Nanobody designs against the U-box domain of Arabidopsis putative U-box domain-containing protein 46

Starting nanobody: QVQLQESGGGLVQAGGSLRLSCAASGRTSGLYAMGWFRQAPGTEREFVAAIKGSRLTLYYADSVKGRFTISIDKAKNTVYLQMNSLKPEDTAVYYCAALLVQSSGRLRRYWGQGTQVTVSS

Target: EVPKEFICTLSNTIMIEPVIIASGQTYEKRYITEWLKHERTCPKTKQVLSHRLWIPNHLISDLITQWCLVNKYD

Structure prediction before any mutation:
């Protein structure tokens, strides 16, 4: 069972490139960047964002990778 | 479909070293990570080491840290496992594995045929 924290709420799949936005929430990069072209809000919190920038979430990325390697994910 | 070819296994005395290789060929688009697992008789296949291609991040099982080193030649899609200070408990069939991102966005794991490593006391 894949932990909910590893699933992007926009894509409903495991995040390959997790990124953090201004609200502190993490999403799959390709989905949140498309969202931010047209919206200035966080999808989950509805908060109006101070900026549209994102940064890689290396911690979540490494946790996801380790989980996938250990748990025989198909 | 991706194909994984291992080589480099064999018989070695305790304290010795071996270097395993795994070449990925065929459809390698979406290659997310490559690595090694091992299985001793009567046990389940266990994780050994892996490298994630996007940042070249290295992952090791606690039992091999400091003794094994994983590396990659990206031009050849080949991963190497340098195994030093080998112990009898490292005896196992070593399997190469690759994780690929499918068009759906899901990860899928592929296995090689395995190569035997035997460490004598």
């Amino acid at each position: 069972e894949v932990p909910k924290e590893f699933i992007c709420t926009l894509s409903n799949t495991i995040m390959i490139e997790p990124v953090i936005i201004a609200s502190g929430q993490t999403y799959e990069k390709r989905y949140i960047t498309e969202w931010l072209k047209h919206e200035r809000t966080c999808p989950k919190t509805k908060q109006v964002l101070s900026h549209r920038l994102w940064i890689p979430n290396h911690l979540i990325s490494d946790l996801i990778t380790q989980w996938c390697l250990v748990n025989k994910y198909d | 479909q991706v194909q994984l070819q291992e080589s480099g296994g064999g018989l070695v005395q305790a304290g010795g070293s071996l270097r395993l290789s795994c070449a990925a060929s065929g459809r390698t688009s979406g290659l997310y990570a490559m690595g090694w697992f091992r299985q001793a008789p009567g046990t389940e296949r266990e994780f050994v080491a892996a490298i994630k291609g996007s940042r070249l991040t290295l992952y090791y099982a606690d039992s091999v840290k400091g003794r094994f080193t994983i590396s990659i030649d990206k031009a050849k899609n080949t991963v190497y496992l340098q195994m030093n200070s080998l112990k009898p408990e490292d005896t196992a069939v070593y399997y190469c594995a690759a994780l690929l991102v499918q068009s759906s966005g899901r990860l899928r794991r592929y296995w090689g045929q395995g190569t035997q490593v035997t460490v004598s006391s």

The starting design sits against a helical stretch of the target and its neighboring loops. Binder Phe37, Phe47, Ala50, Tyr59 and Leu99 surround target Leu69, while binder Tyr32, Val101 and Leu107 cover target Ile16. CDR2 hydrogen-bonds along the helix, and CDR3 reaches toward target Lys72 and Tyr73.

All structures and outcomes here are computed, with each change judged from a predicted interface and nothing measured. Numbering runs sequentially along each chain, not by an antibody scheme. Every swap is in the binder, and the parent is the best design so far.

Design 1. Y32D+S104Y replaces Tyr32 in CDR1, which lies against target Ile16 and hydrogen-bonds to Thr65, and Ser104 in CDR3, which grazes target Thr13. This binder is predicted to bind more weakly than the parent, and no reliable placement emerges. A charge beside Ile16 may be costly, though the swaps cannot be separated.

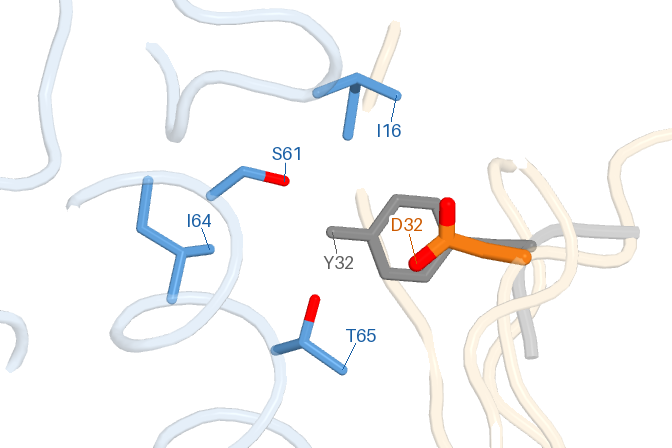
Y32D near target Ile16, Ser61, Ile64 and Thr65, with the old side chain gray, the new one orange and target residues blue. These views use one predicted model apiece and draw its polar contacts as dashes; the text goes by what most predictions agree on, which may be fewer bonds.

Design 2. A50T+L99R changes Ala50 in CDR2 and Leu99 in CDR3, both touching target Leu69. There is reason to expect much weaker binding, and the complex is too uncertain to read. Added polarity and bulk probably suit the greasy surroundings of Leu69 poorly.

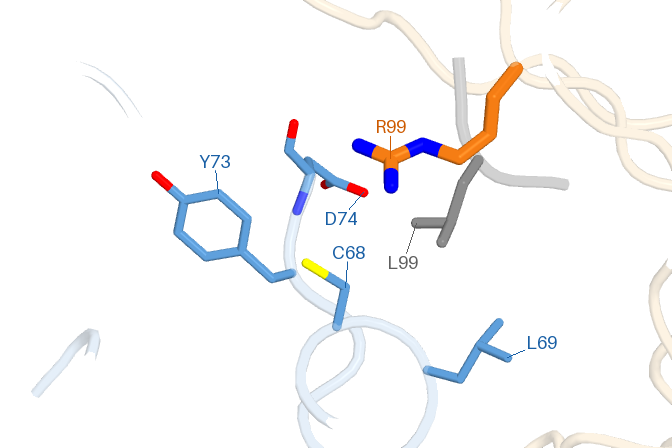
L99R near target Cys68, Leu69, Tyr73 and Asp74.

Design 3. K52R+R109V alters Lys52 in CDR2, which hydrogen-bonds to target Ser61 and Thr65, and Arg109 in CDR3, which bonds to the target backbone at Cys68 and Leu69 and rests against Lys72. Predicted affinity falls sharply, with no dependable binding geometry. Disturbing both polar anchors together may be too much.

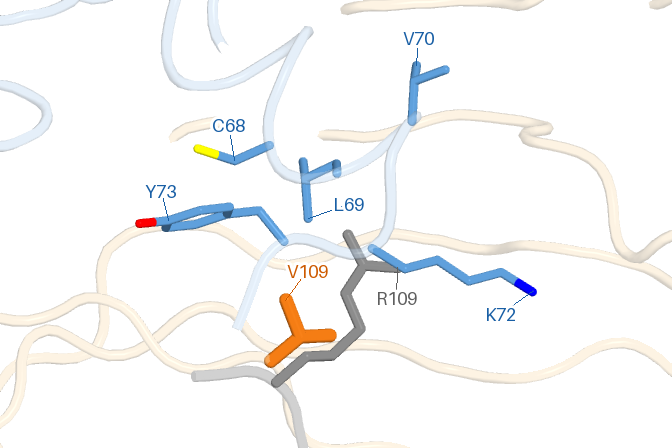
R109V near target Cys68, Leu69, Val70, Lys72 and Tyr73.

Design 4. G105L+R109L replaces the same arginine and CDR3's Gly105, which skims target Ile14 and Ile16. The modelled grip on the target stays about the same, so the parent stands. Leu105 remains peripheral, and Leu109 keeps the Lys72 contact without the backbone bonds. Framework Phe37 and Arg45 reach target Lys72 and Phe47 reaches Val70, perhaps offsetting those bonds and Leu99's lost contact with Leu69.

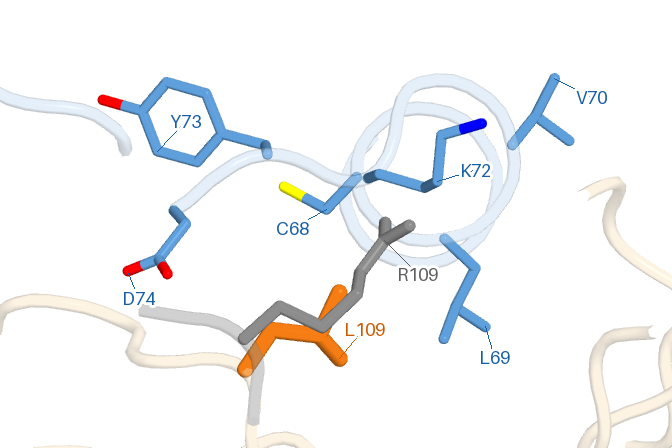
R109L near target Cys68, Leu69, Val70, Lys72, Tyr73 and Asp74.

Design 5. Y32W enlarges the ring that meets target Ile16 and hydrogen-bonds to Thr65. This binder is predicted to bind more strongly and becomes the parent. Trp32 gives up the hydrogen bond but spans target Ile16, Thr65 and Cys68, while binder Phe37 and Arg45 engage Lys72. Nonpolar coverage seems to matter more here than the hydroxyl.

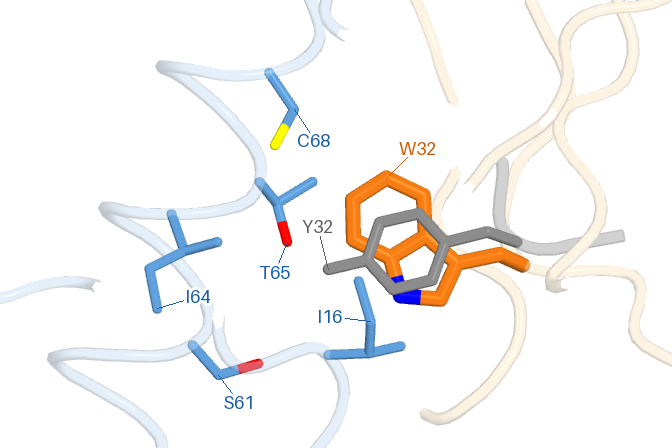
Y32W near target Ile16, Ser61, Ile64, Thr65 and Cys68.

Design 6. R106Y+R109Q removes two CDR3 arginines. In this parent, Arg106 hydrogen-bonds to target Tyr73 and the Asp74 backbone, while Arg109 lies along Lys72 and Asp74 and bonds to the Tyr73 backbone. Binding is expected to be far weaker, and the model finds no convincing fit. Losing both charges near Asp74 may contribute, but neither swap is isolated.

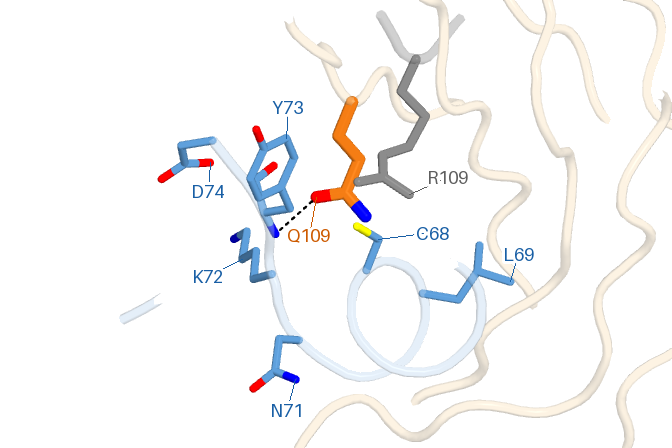
R109Q near target Cys68, Leu69, Asn71, Lys72, Tyr73 and Asp74.

Design 7. W32Y+K52L takes tryptophan away from target Ile16, Thr65 and Cys68, and lysine away from Ser61 and Thr65. Computed affinity drops steeply, and the placement becomes unreliable. This is simply the starting design with Leu52, which points to that swap, probably because leucine cannot supply lysine's hydrogen bonds.

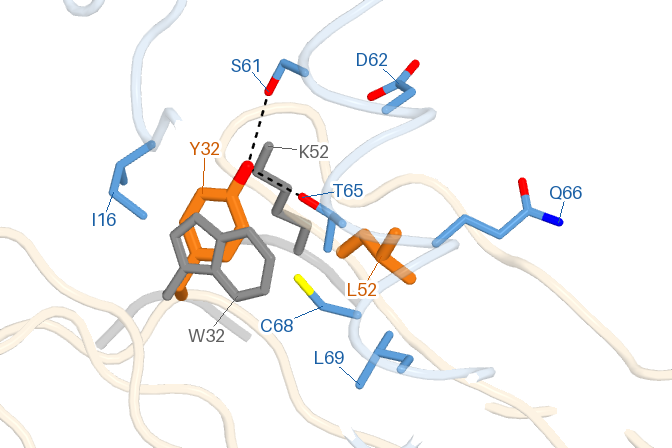
W32Y and K52L near target Ile16, Ser61, Asp62, Thr65, Gln66, Cys68 and Leu69.

Design 8. Y59F removes the hydroxyl from CDR2's Tyr59, which hydrogen-bonds to target Asp62 and lies across Thr65, Gln66 and Leu69. Predicted binding is essentially unchanged, and the parent stays. Phe59 covers the same residues without the bond, suggesting that the ring does most of the work.

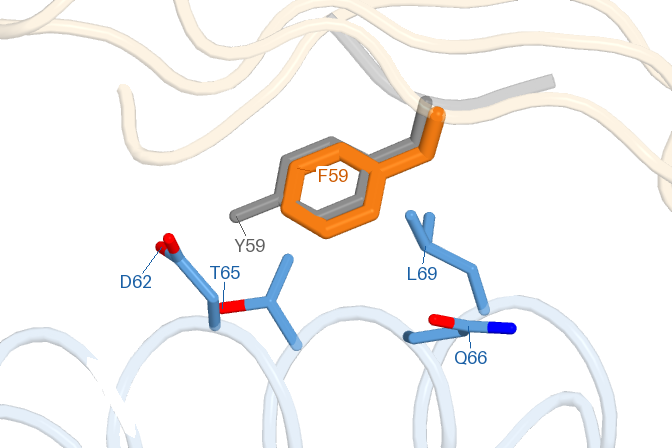
Y59F near target Asp62, Thr65, Gln66 and Leu69.

Design 9. W32L+K52R changes the tryptophan over target Ile16, Thr65 and Cys68, and the lysine bonded to Ser61 and Thr65. This binder is predicted to bind more weakly. Leu32 touches only Ile16, while Arg52 keeps lysine's partners and adds the Ile16 backbone. The nanobody shifts, and its framework loses contacts with target Leu69 and Lys72, which may outweigh the added bond.

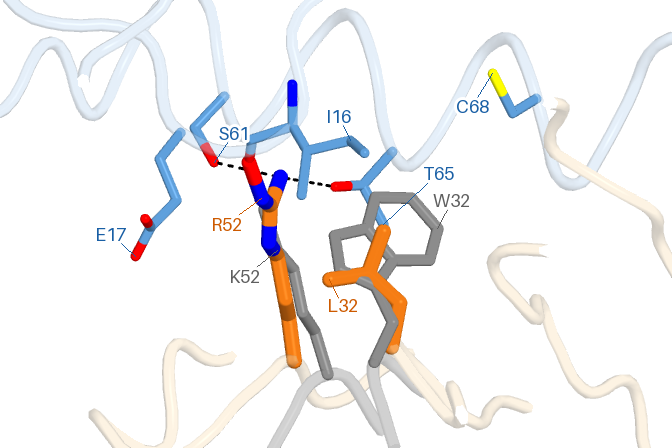
K52R and W32L near target Ile16, Glu17, Ser61, Thr65 and Cys68.

Design 10. L107V shortens the CDR3 leucine touching target Ile16 and Cys68. There is reason to expect weaker binding. Val107 keeps Ile16 and trades Cys68 for Tyr73, while binder Phe37, Arg45 and Arg109 all let go of target Lys72. Leucine's reach may help seat this side of the interface.

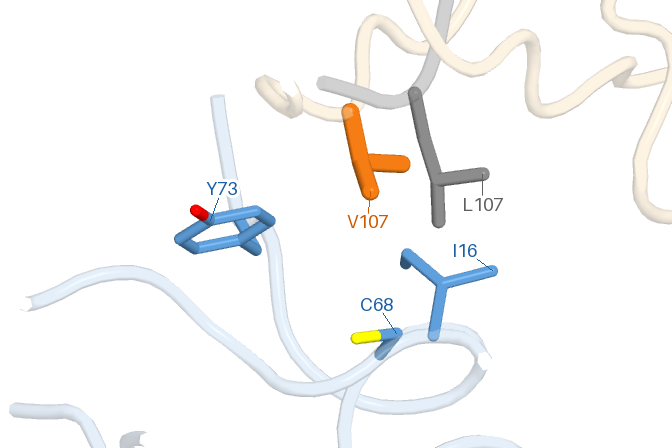
L107V near target Ile16, Cys68 and Tyr73.

Design 11. W32H+L58T replaces the tryptophan covering target Ile16, Thr65 and Cys68, along with CDR2's Leu58, which has no consistent target contact. Predicted affinity is much lower, with no trustworthy arrangement of the chains. Polar histidine may suit the Ile16 patch poorly, although Thr58 could also disturb CDR2.

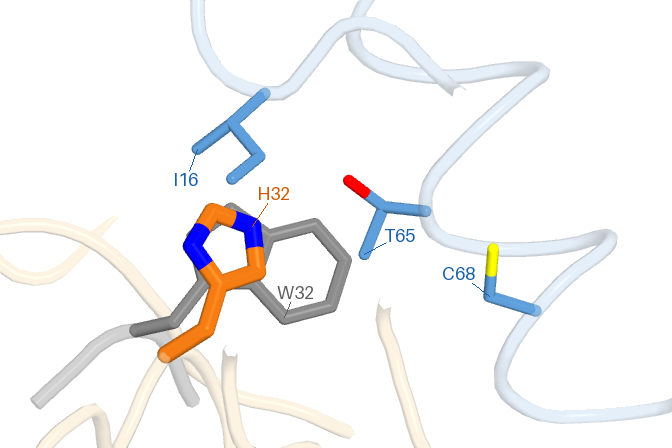
W32H near target Ile16, Thr65 and Cys68.

Design 12. T57K+R109F changes CDR2's Thr57, which brushes target Asp62, and Arg109, which contacts Lys72, Asp74 and the Tyr73 backbone. The modelled hold strengthens, and this becomes the parent. Lys57 forms a salt bridge with Asp62, Phe109 lies against Lys72, Tyr73 and Asp74, and framework Trp111 joins in at Lys72. Either the charge pair or the aromatic packing could explain the gain.

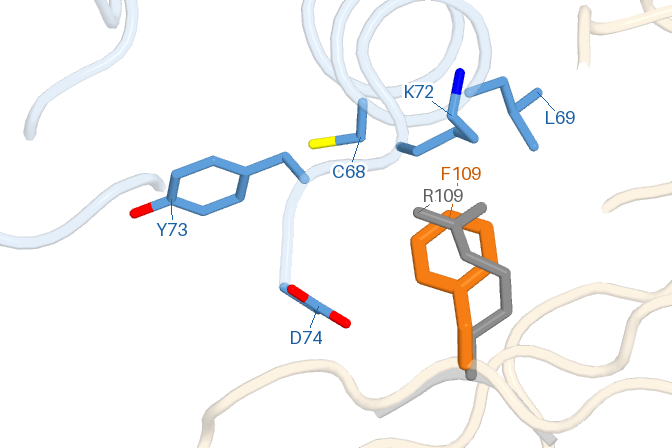
R109F near target Cys68, Leu69, Lys72, Tyr73 and Asp74.

Design 13. W32N puts a small amide in place of the tryptophan, which now rests on target Ile16 and Thr65. This binder is predicted to bind more weakly. Asn32 hardly reaches either residue, consistent with a polar group being a poor match beside Ile16.

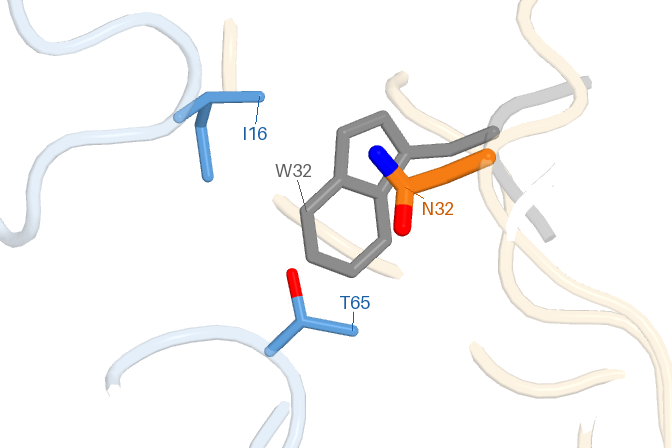
W32N near target Ile16 and Thr65.

Design 14. Y59F returns in the current parent, where Tyr59 hydrogen-bonds to target Asp62 and touches Thr65 and Leu69. Binding is expected to be neither stronger nor weaker, so tyrosine stays. Phe59 keeps the packing and adds target Gln66, and again the hydroxyl looks dispensable.

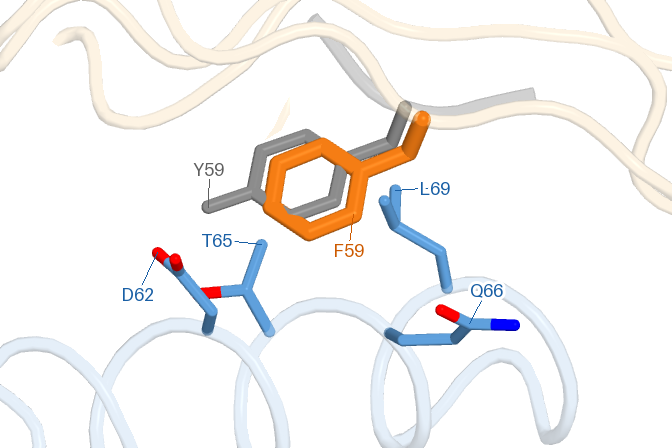
Y59F near target Asp62, Thr65, Gln66 and Leu69.

Design 15. S103L+R106H alters two CDR3 residues: Ser103, which grazes target Arg30, and Arg106, which bonds to the Asp74 backbone. Predicted affinity is about level, and the parent is kept. Leu103 stays marginal and His106 makes no lasting contact, so the arginine's bond appears to add little in this parent.

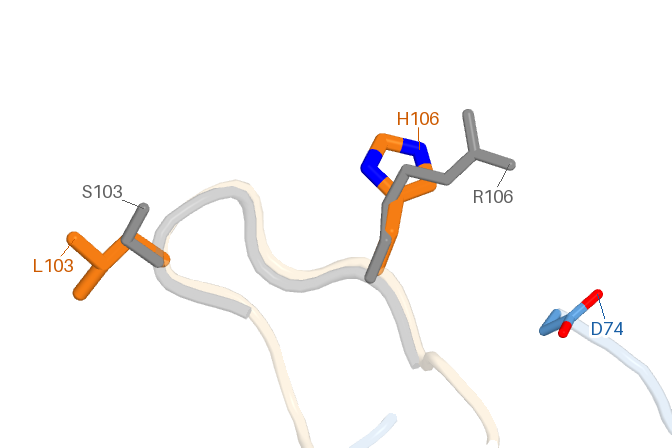
S103L and R106H, with target Asp74.

Design 16. W32Y+F109R restores the starting residues in place of the tryptophan on target Ile16 and Thr65 and the phenylalanine on Lys72, Tyr73 and Asp74. The modelled hold weakens greatly. Tyr32 regains its Thr65 bond and Arg109 bonds to the target backbone at Cys68 and Asn71, but binder Phe37 and Trp111 lose Lys72. Lys57, the only remaining change from the start, apparently cannot sustain the gains alone.

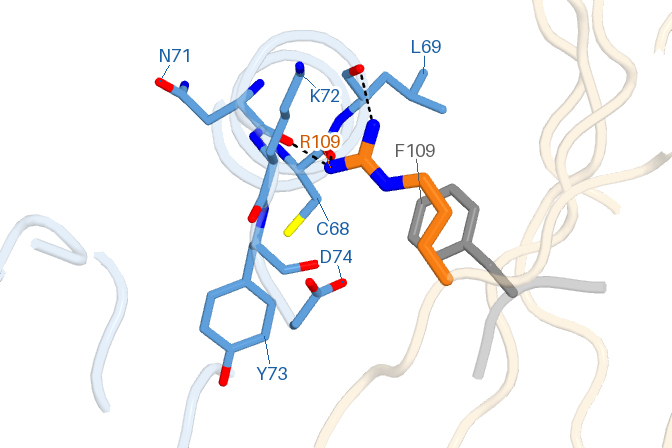
F109R near target Cys68, Leu69, Asn71, Lys72, Tyr73 and Asp74.

Design 17. W32I+K57T replaces the tryptophan on target Ile16 and Thr65, and the lysine paired with Asp62. This binder is predicted to bind more strongly and becomes the parent. Ile32 touches its neighbors only lightly, and Thr57 rests against Asp62. Binder Lys52 takes over the salt bridge, while Tyr59 bonds to the Asp62 backbone instead. This rearrangement may help, but Ile32's own contacts do not explain the gain, and neither swap can be credited alone.

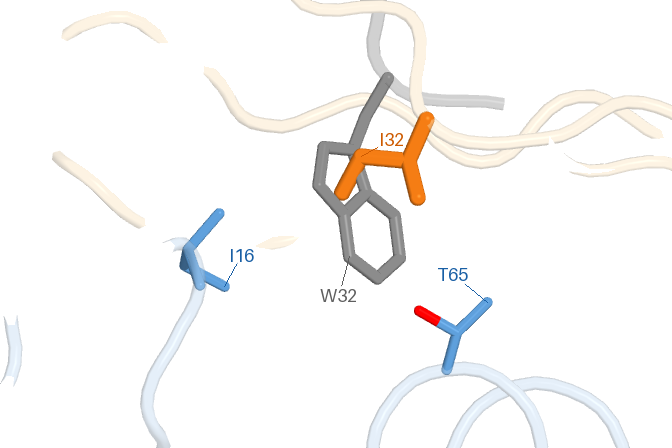
W32I near target Ile16 and Thr65.

Design 17 is the best overall. It differs from the start only by Y32I+R109F, has a confidently modelled interface, and is predicted to bind far better.

Final nanobody: QVQLQESGGGLVQAGGSLRLSCAASGRTSGLIAMGWFRQAPGTEREFVAAIKGSRLTLYYADSVKGRFTISIDKAKNTVYLQMNSLKPEDTAVYYCAALLVQSSGRLRFYWGQGTQVTVSS

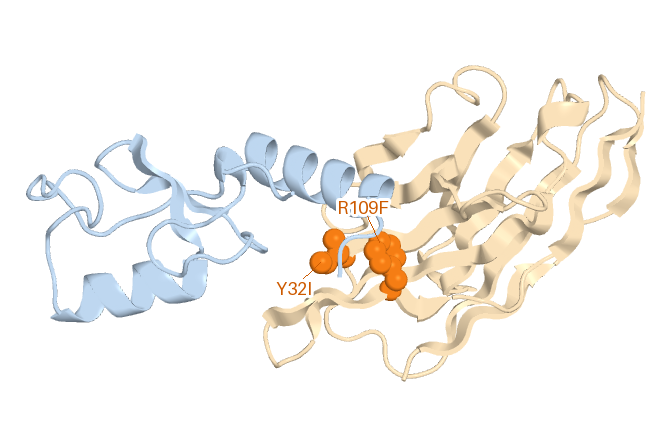
The final complex, with the target pale blue, the binder pale orange and side chains that differ from the start as orange spheres.

The predictions favor a nonpolar enclosure for target Leu69, built from binder Phe37, Phe47, Ala50, Phe109 and either tyrosine or phenylalanine at 59. Phe109 also covers target Lys72 through Asp74, and every improving design has framework contacts with Lys72. On the helix, they favor binder Lys52 as the polar partner for target Ser61, Asp62 and Thr65, with no need for another lysine at 57.

Near target Ile16, they favor binder Val101, Leu107 and a hydrophobic residue at 32: tryptophan, or isoleucine alongside Thr57 and Phe109. Hydrophobicity alone is no guarantee, since leucine at 32 loses ground when paired with Arg52. The predictions argue against small polar residues at 32, replacing Lys52 and shortening Leu107 and, on the weaker evidence of a paired swap, against polar bulk around target Leu69.